# Reshaping a minibinder against a rubrerythrin domain protein

Our target was a rubrerythrin diiron-binding domain-containing protein from Paenibacillaceae.

Target sequence: MPQPGLANWPYHRSSDMVITLIQQSIQGERNDELFYDFLIKLAPTPQEKEVITGIRDDERKHRAMFRTLYTQLTGKAPAVADGAPEQLPASYLEGIEKALLGELKAFEKYRTIYLHINPQYRDWIFEIMTDEIKHAGYYNWLYAKNK

Starting minibinder: MRERVARLFVKFMETGDDDDYDAFGEAYSAYVEDLVENDGYSRDEAANIVFNVLNRAKKREFGR

In silico complex, binder last:
């Protein structure tokens, strides 16, 4: 049977996939906060601490934006889980490398969201997506400074 | 309700705390319901109105 109303909604398929990706992007807050605390504590200079703190603050803002978009798209609060405790990196440099690679992977996910989300929300995704590239640039610089 | 939802949203964006999300969520839902029940909007229209309020508050407070 045809689905009245939904059959004519141009973004129906992208909404389902988009919601899944947004929910993935909300998860893991405790592990993320512990990871940033680890990096900030080990960063050898005030400048590096400041850069990483700014990245953490951006990521908190991004998570808040994703939680808001989830409610906007579904009418419901997202389920949020901390996940299993993750092992911290063995060193500052190892942590920076992990963060760099993570930012690039997140950028690809957010680009997929950007391409499929209702256009009225694209400005928020563009901000989040381009911030990931900015963060990757910072982590690459931090890696170069400390290798 | 508009001022309250905007203020609580900004707070939630600054902290990311679950308590701030809960307070924001309550204000969000209350504002949507008020728009639907008292101003005659559909639920979709109300949600869009609230999103525009949040977006404007975000731009004002964070510059983007």
């Amino acid at each position: 049977m045809p689905q009245p109303g939904l059959a004519n909604w141009p973004y129906h398929r992208s909404s389902d996939m988009v919601i899944t990706l947004i929910q993935q992007s909300i998860q893991g807050e405790r592990n993320d906060e512990l990871f940033y605390d680890f990096l900030i504590k080990l960063a050898p200079t005030p400048q590096e601490k400041e850069v990483i703190t700014g990245i953490r603050d951006d990521e908190r803002k991004h998570r808040a934006m994703f939680r808001t978009l989830y409610t906007q798209l579904t009418g419901k609060a997202p389920a949020v889980a901390d996940g299993a405790p993750e092992q911290l990196p063995a060193s500052y440099l190892e942590g920076i490398e992990k963060a760099l690679l993570g930012e690039l992977k997140a950028f690809e996910k957010y680009r997929t969201i950007y391409l499929h989300i209702n256009p009225q929300y694209r400005d928020w995704i563009f901000e989040i997506m381009t911030d990931e590239i900015k963060h990757a640039g910072y982590y690459n610089w931090l890696y170069a400074k400390n290798k | 309700m508009r001022e309250r939802v905007a203020r609580l949203f900004v707070k939630f964006m600054e902290t990311g705390d679950d308590d701030d999300y809960d307070a924001f969520g309550e204000a969000y839902s209350a504002y949507v319901e008020d728009l639907v029940e008292n101003d005659g909007y559909s639920r979709d229209e109300a949600a869009n109105i609230v999103f525009n309020v949040l977006n404007r508050a975000k731009k004002r407070e964070f510059g983007r």

Every structure and every verdict on binding here came from computation, not measurement.

## Helix 3 and the binder's tail

We began with K58R, in the binder's third helix. The lysine lay against target M65 and W124 and formed a salt bridge with E127. Predicted affinity fell sharply. Yet arginine kept those partners, and both it and binder K59 gained salt bridges to target D123, while binder R64 lost some contacts. Perhaps the broader arginine head fitted poorly, but the contacts did not explain so large a loss.

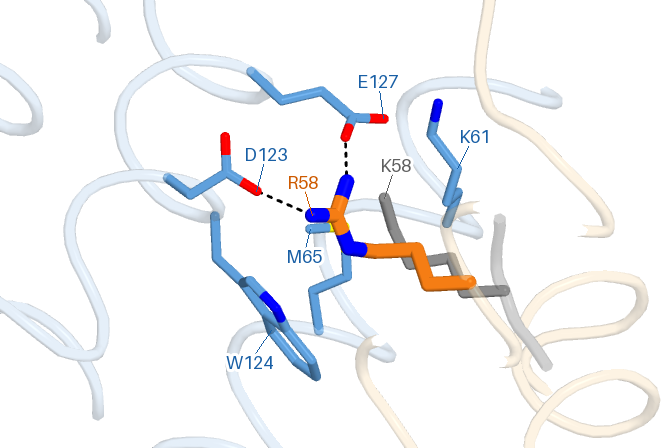
K58R near target M65, D123, W124 and E127, with the old side chain gray, the new one orange and target residues blue. The close-ups each come from a single predicted structure, whose polar contacts are dashed; the description keeps to bonds found in a majority of the models.

Back on the starting design came R60E/R64S. Binder R60 had no lasting partner, while R64, in the tail, formed salt bridges with target D58 and E127. The modelled interaction hardly changed. E60 found no partner either, and S64 only grazed E127, suggesting that the tail's charge pairs contributed little.

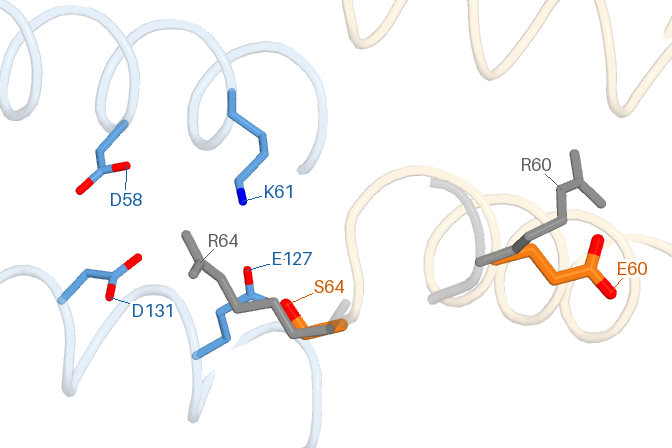
R60E/R64S with target D58, K61, E127 and D131.

Next was A47K/N48S, earlier in helix 3. The backbone of A47 hydrogen-bonded to target Q72, and N48 bonded to target Q120. Predicted affinity rose, and this mutant became the running best. K47 kept the backbone bond, S48 engaged Q120 through both backbone and side chain, and binder F51 now reached Q120 too. The smaller serine may have let the helix settle closer, though neither swap was tested alone.

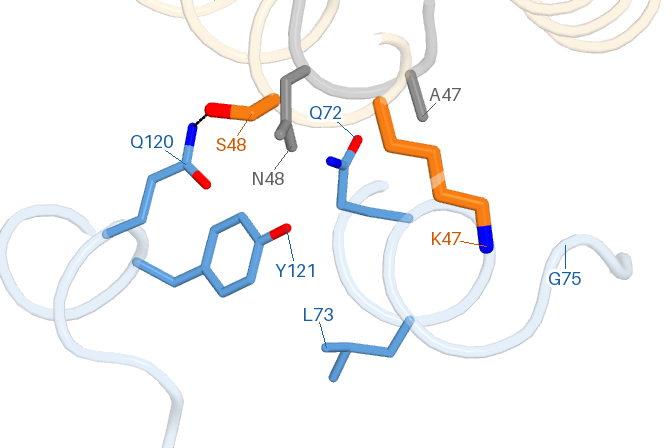
A47K/N48S with target Q72, Q120 and Y121.

S48Q/K58F then replaced that serine, bonded to target Q120, and the lysine spanning target M65, W124 and E127. Predicted affinity stayed about level, so neither swap was kept. Q48 only brushed target Q72 and Q120. F58 gave up the salt bridge but rested against target K61, M65, W124 and E127, so its nonpolar surface may have offset the lost polar bonds.

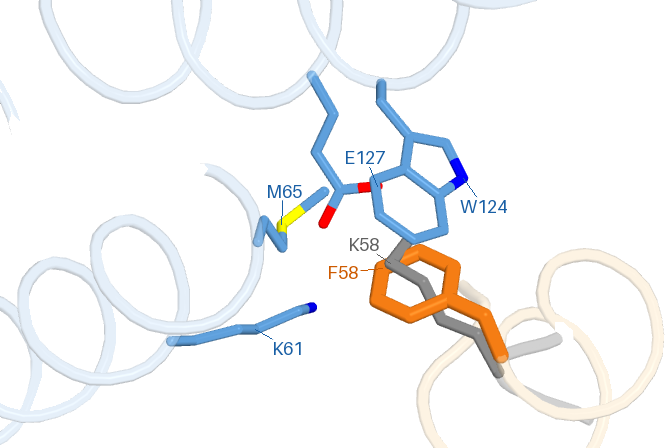
K58F with target K61, M65, W124 and E127.

## The aromatic face and its edges

In M13Y/G25V, the helix 1 methionine had touched target A64 and M65, while the helix 2 glycine had no regular contact. The result was a predicted gain, and both swaps were carried forward. Y13 lay against target K61 and M65, the backbones of binder residues 13 and 14 bonded to K61, and V25 met target T71. Either the aromatic ring or the added side chain at 25 could have improved the fit.

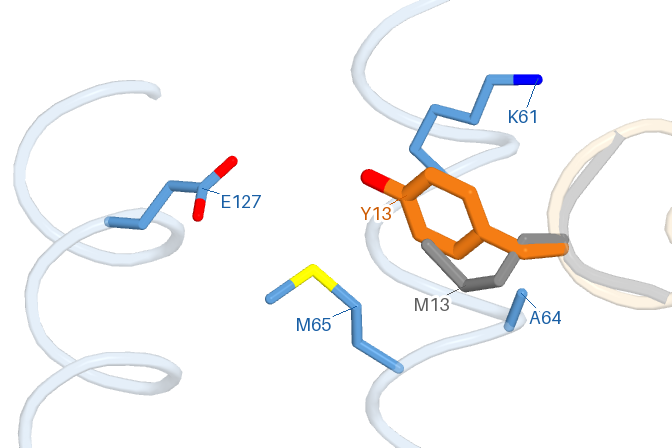
M13Y with target K61, A64 and M65.

What about F9M/Y21W? Binder F9 sat against target T68 and W124. Binder Y21 lay along target R67, A77 and P78, hydrogen-bonding to T71 and the R67 backbone. The modelled interaction was about as strong as before, and the running best stood. M9 lost steady contact, and W21 kept the packing without the hydrogen bonds. Binder Y13 shifted toward target A64 and T68, which may have compensated.

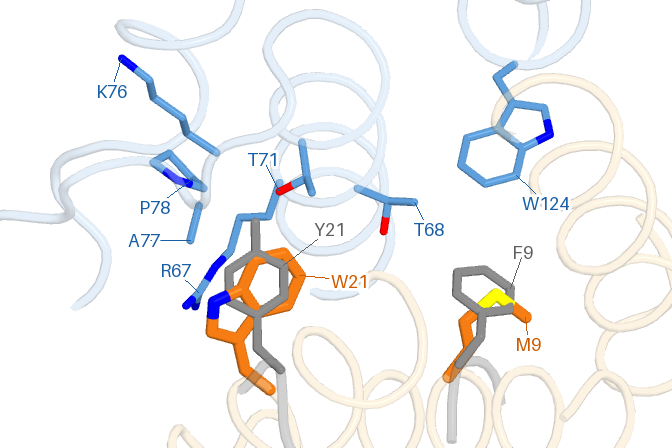
F9M/Y21W with target R67, T68, T71, A77, P78 and W124.

Y13H/N55S changed the tyrosine beside target K61 and M65, and the helix 3 asparagine bonded to target W124. There was no real predicted gain or loss, and the mutant was set aside. H13 and S55 both reproduced the old contacts, so a smaller ring and a shorter polar group apparently did the same jobs.

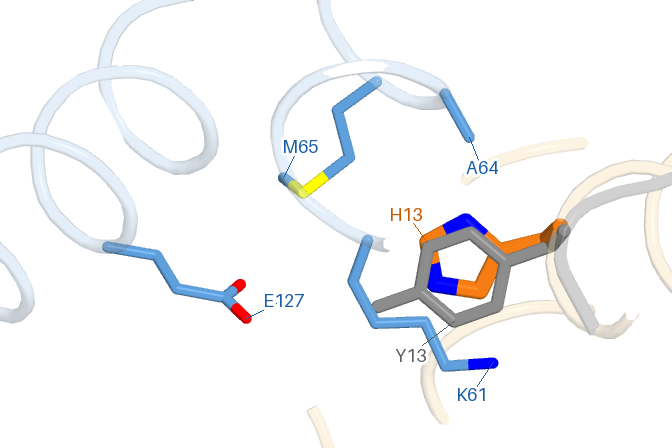
Y13H with target K61, A64 and M65.

Then came F51I/R64M. In helix 3, F51 nestled among target Q72, Q120, Y121 and W124, while the tail arginine paired with target D58 and E127. These swaps were predicted to destabilize the complex greatly. I51 reached only Y121 and W124, M64 made no salt bridges, and hydrogen bonds from helices 1 and 2 disappeared. Since removing R64 had been tolerated earlier, the likelier cause was replacing the broad ring at 51 with a short, branched side chain.

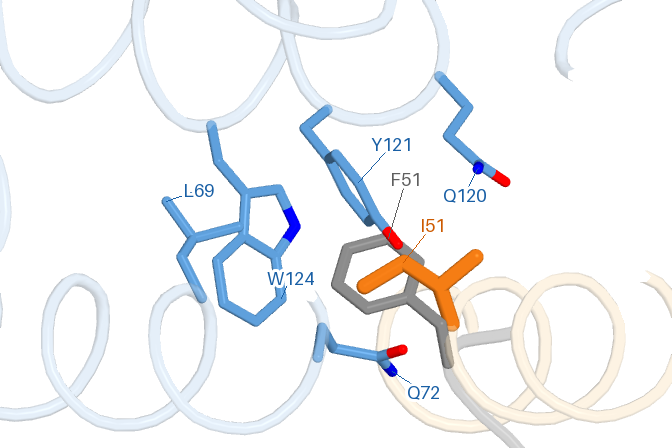
F51I with target L69, Q72, Q120, Y121 and W124.

S29H altered a helix 2 serine that had no consistent contact with the target. The modelled interaction got stronger, giving us a new running best. H29 leaned on G75, in a target loop, and hydrogen-bonded to its backbone, while binder F51 picked up target L69. Glycine leaves its backbone accessible, and histidine probably had the reach to use it.

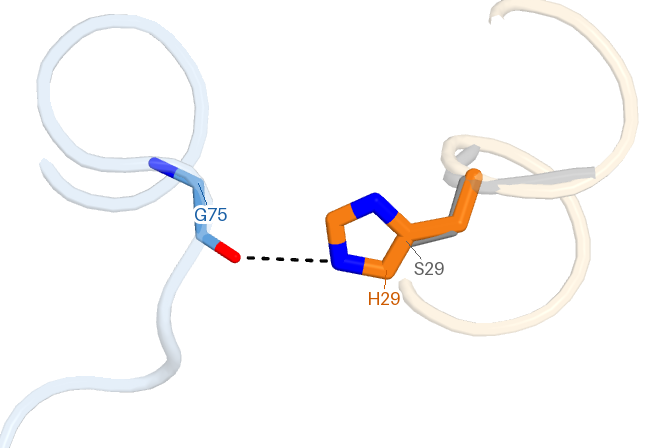
S29H with target G75.

## Around target K61, M65 and W124

F12M/K58R combined a swap in helix 1, where F12 covered target A64 and R67, with arginine in place of the lysine beside target M65, W124 and E127. Predicted affinity fell. M12 retained only A64, and R58 kept the salt bridge but left M65. Arginine had already been unfavorable alone, so the loss could not be pinned on methionine.

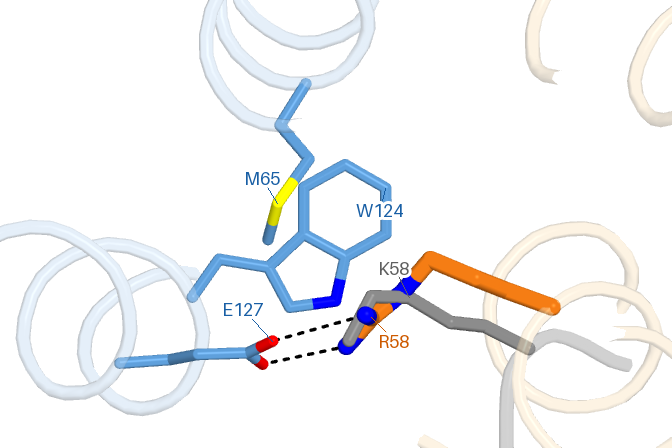
K58R with target M65, W124 and E127.

F12N/K58R started from the same two residues, with the same contacts. Here the predicted loss was large. N12 scarcely reached target A64 and T68, R58 kept the lysine's partners, and binder S48 and F51 lost some contacts. This mutant differed from the previous one only at position 12, where methionine thus fared better than asparagine, probably because the patch around A64 suited a nonpolar side chain.

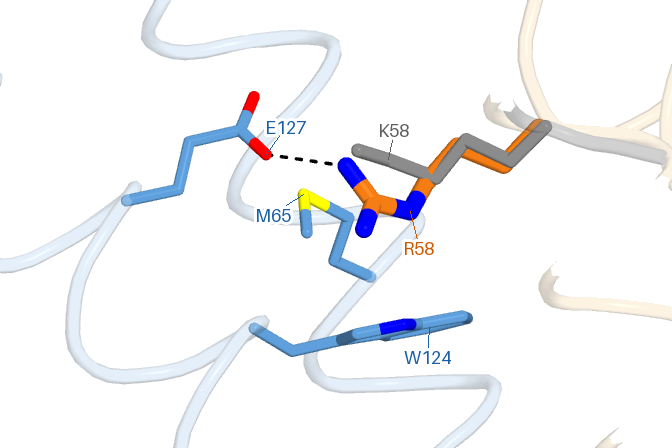
K58R, from F12N/K58R, with target M65, W124 and E127.

Y13I/K58L removed the ring lying on target K61 and M65, along with the lysine paired with target E127. The modelled interaction weakened. I13 traded K61 for target A64, while L58 still touched target M65 and W124 but could form no salt bridge. Leucine may have been too small to compensate as phenylalanine seemed to, although the swap at 13 could also have been responsible.

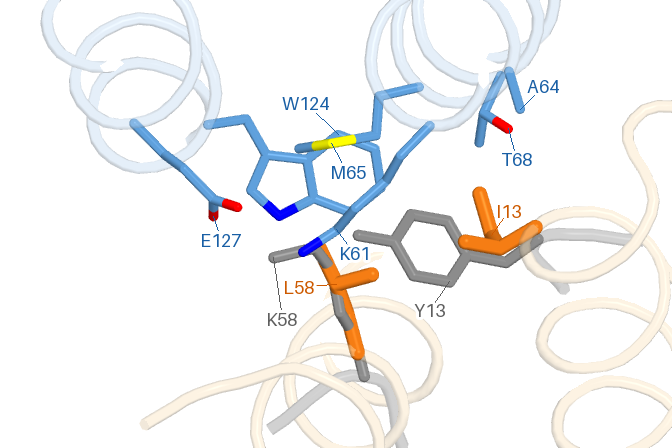
Y13I/K58L with target K61, A64, M65, W124 and E127.

Both swaps in F9Y/E14R lay in helix 1, where F9 contacted target T68 and W124, and E14 just skimmed target K61. This pair brought a predicted loss. Y9 kept the same neighbors and the R14 backbone bonded to K61, so the contacts offered no clear explanation. Burying a hydroxyl or bringing positive charge near K61 might have carried a cost.

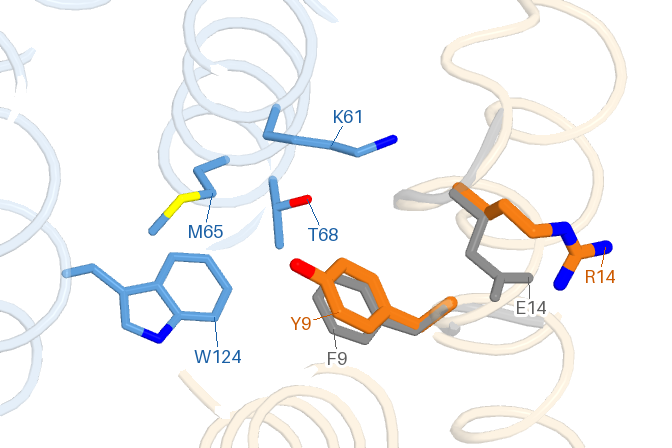
F9Y/E14R with target K61, T68 and W124.

E14W/H29T replaced the same glutamate at the fringe of target K61, plus the histidine bonded to target G75. Predicted affinity dropped. W14 settled against K61, but T29 had no lasting contact, and binder F51 lost target L69. Threonine, like serine before it, was probably too short to reach the loop, though the tryptophan's share remained unknown.

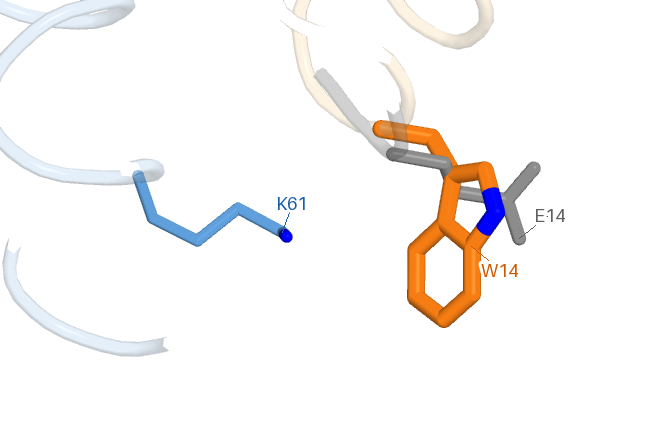
E14W with target K61.

In Y13R/N55T, the outgoing residues were the tyrosine against target K61 and M65 and the asparagine bonded to target W124. The modelled interaction became much weaker. T55 kept its bond. R13 gained a salt bridge to target E127 but put its positive charge beside K61, and binder Y21 and H29 lost their bonds to the target backbone. Repulsion was one plausible cause, and a branched threonine straining helix 3 was another.

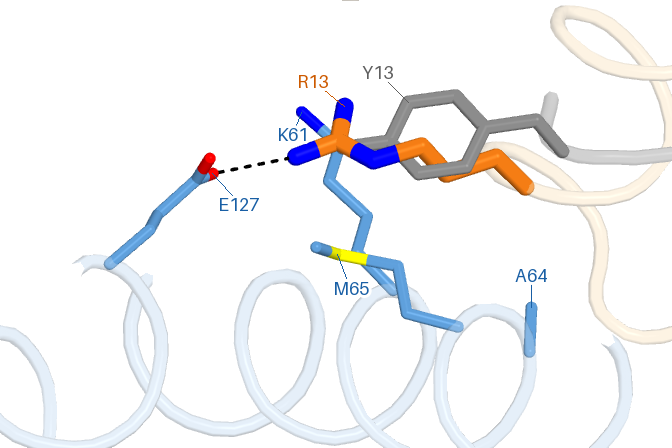
Y13R with target K61, M65 and E127.

## The polar side chains of helix 3

K47R changed a lysine that lay against target Q72 and hydrogen-bonded with it through both backbone and side chain. Predicted affinity was essentially unchanged, and lysine stayed. R47 kept only the bond from its own backbone, which suggested that the other contacts were dispensable, at least with another long, positive residue there.

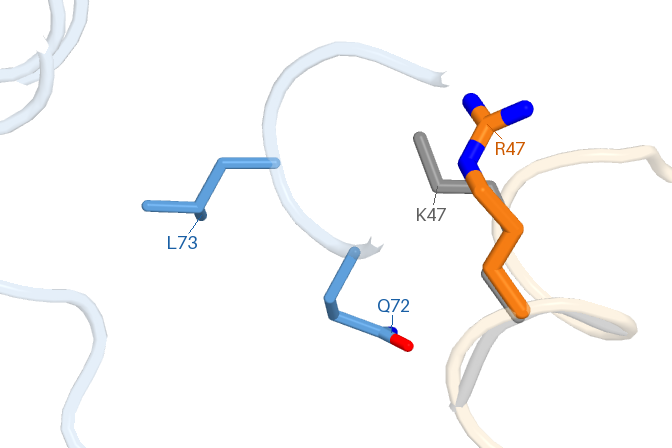
K47R with target Q72 and L73.

K58N shortened the side chain that ran past target M65 and W124 to E127. It was predicted to destabilize the complex severely. N58 made only glancing contact with M65 and W124 and had no salt bridge, while binder F51 lost target L69 and binder N52 lost target Q120. Asparagine apparently supplied neither the lysine's charged reach nor a nonpolar surface to replace it.

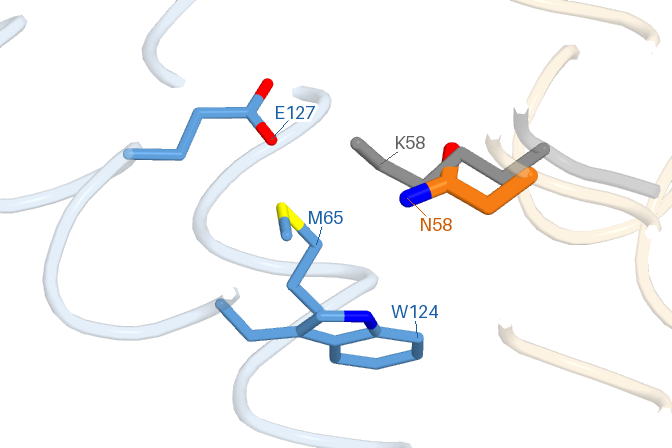
K58N with target M65, W124 and E127.

With K47H, we returned to the lysine resting on and bonded to target Q72. This time predicted affinity fell. H47 kept only its backbone bond, just as arginine had, so those local contacts did not explain the difference. Binder F51 also lost target L69, hinting at a small shift in how the helix sat.

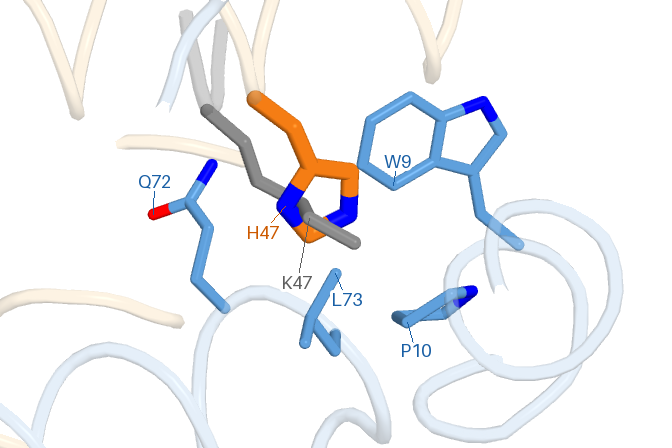
K47H with target W9, P10, Q72 and L73.

N52S trimmed an asparagine that hydrogen-bonded to target Q120. The modelled interaction held roughly steady, and the swap was not adopted. S52 hardly reached Q120, so that bond probably mattered little, perhaps because binder S48 already held the same residue.

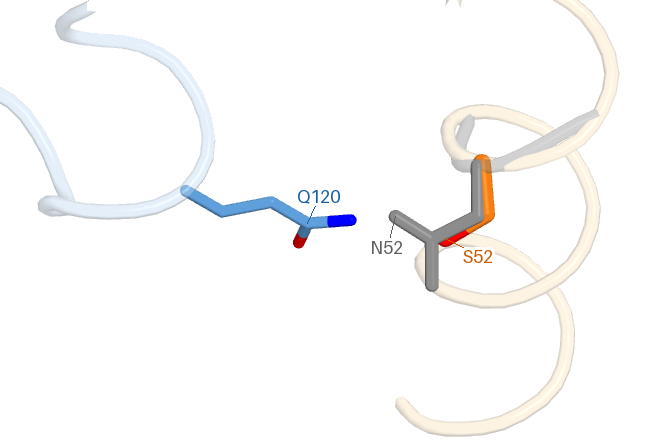
N52S with target Q120.

## The whole interface

The overall best design carried M13Y/G25V/S29H/A47K/N48S. Its predicted affinity was far above that of the start, and its interface was modelled with confidence.

Final sequence: MRERVARLFVKFYETGDDDDYDAFVEAYHAYVEDLVENDGYSRDEAKSIVFNVLNRAKKREFGR

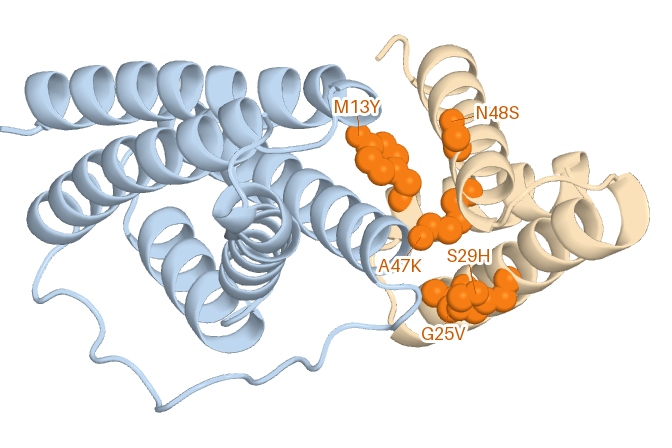
The final complex, with the target pale blue, the binder pale orange and side chains that differ from the start as orange spheres.

So what did this target want? The predictions favored an aromatic binder face, with F51 among target L69, Q72, Q120, Y121 and W124, F12 over target A64 and R67, and tyrosine or histidine at 13 against target K61 and M65. Binder F9, Y21, F24 and Y28 completed that face, though the latter two were never varied. At binder position 58, they favored lysine, lying along target M65 and W124 and pairing with E127, while phenylalanine was tolerated in one double mutant.

Around the edges, they favored histidine at 29 to reach the backbone of target G75, and a long, positive residue at 47 beside target Q72. Binder S48 and V25 each arrived in a favorable pair. The predictions argued against arginine or asparagine at 58, histidine at 47 and asparagine at 12. Less certainly, because other swaps came with them, they also argued against shrinking F51 or placing positive charge near target K61. Extra salt bridges alone were no guarantee of a predicted gain.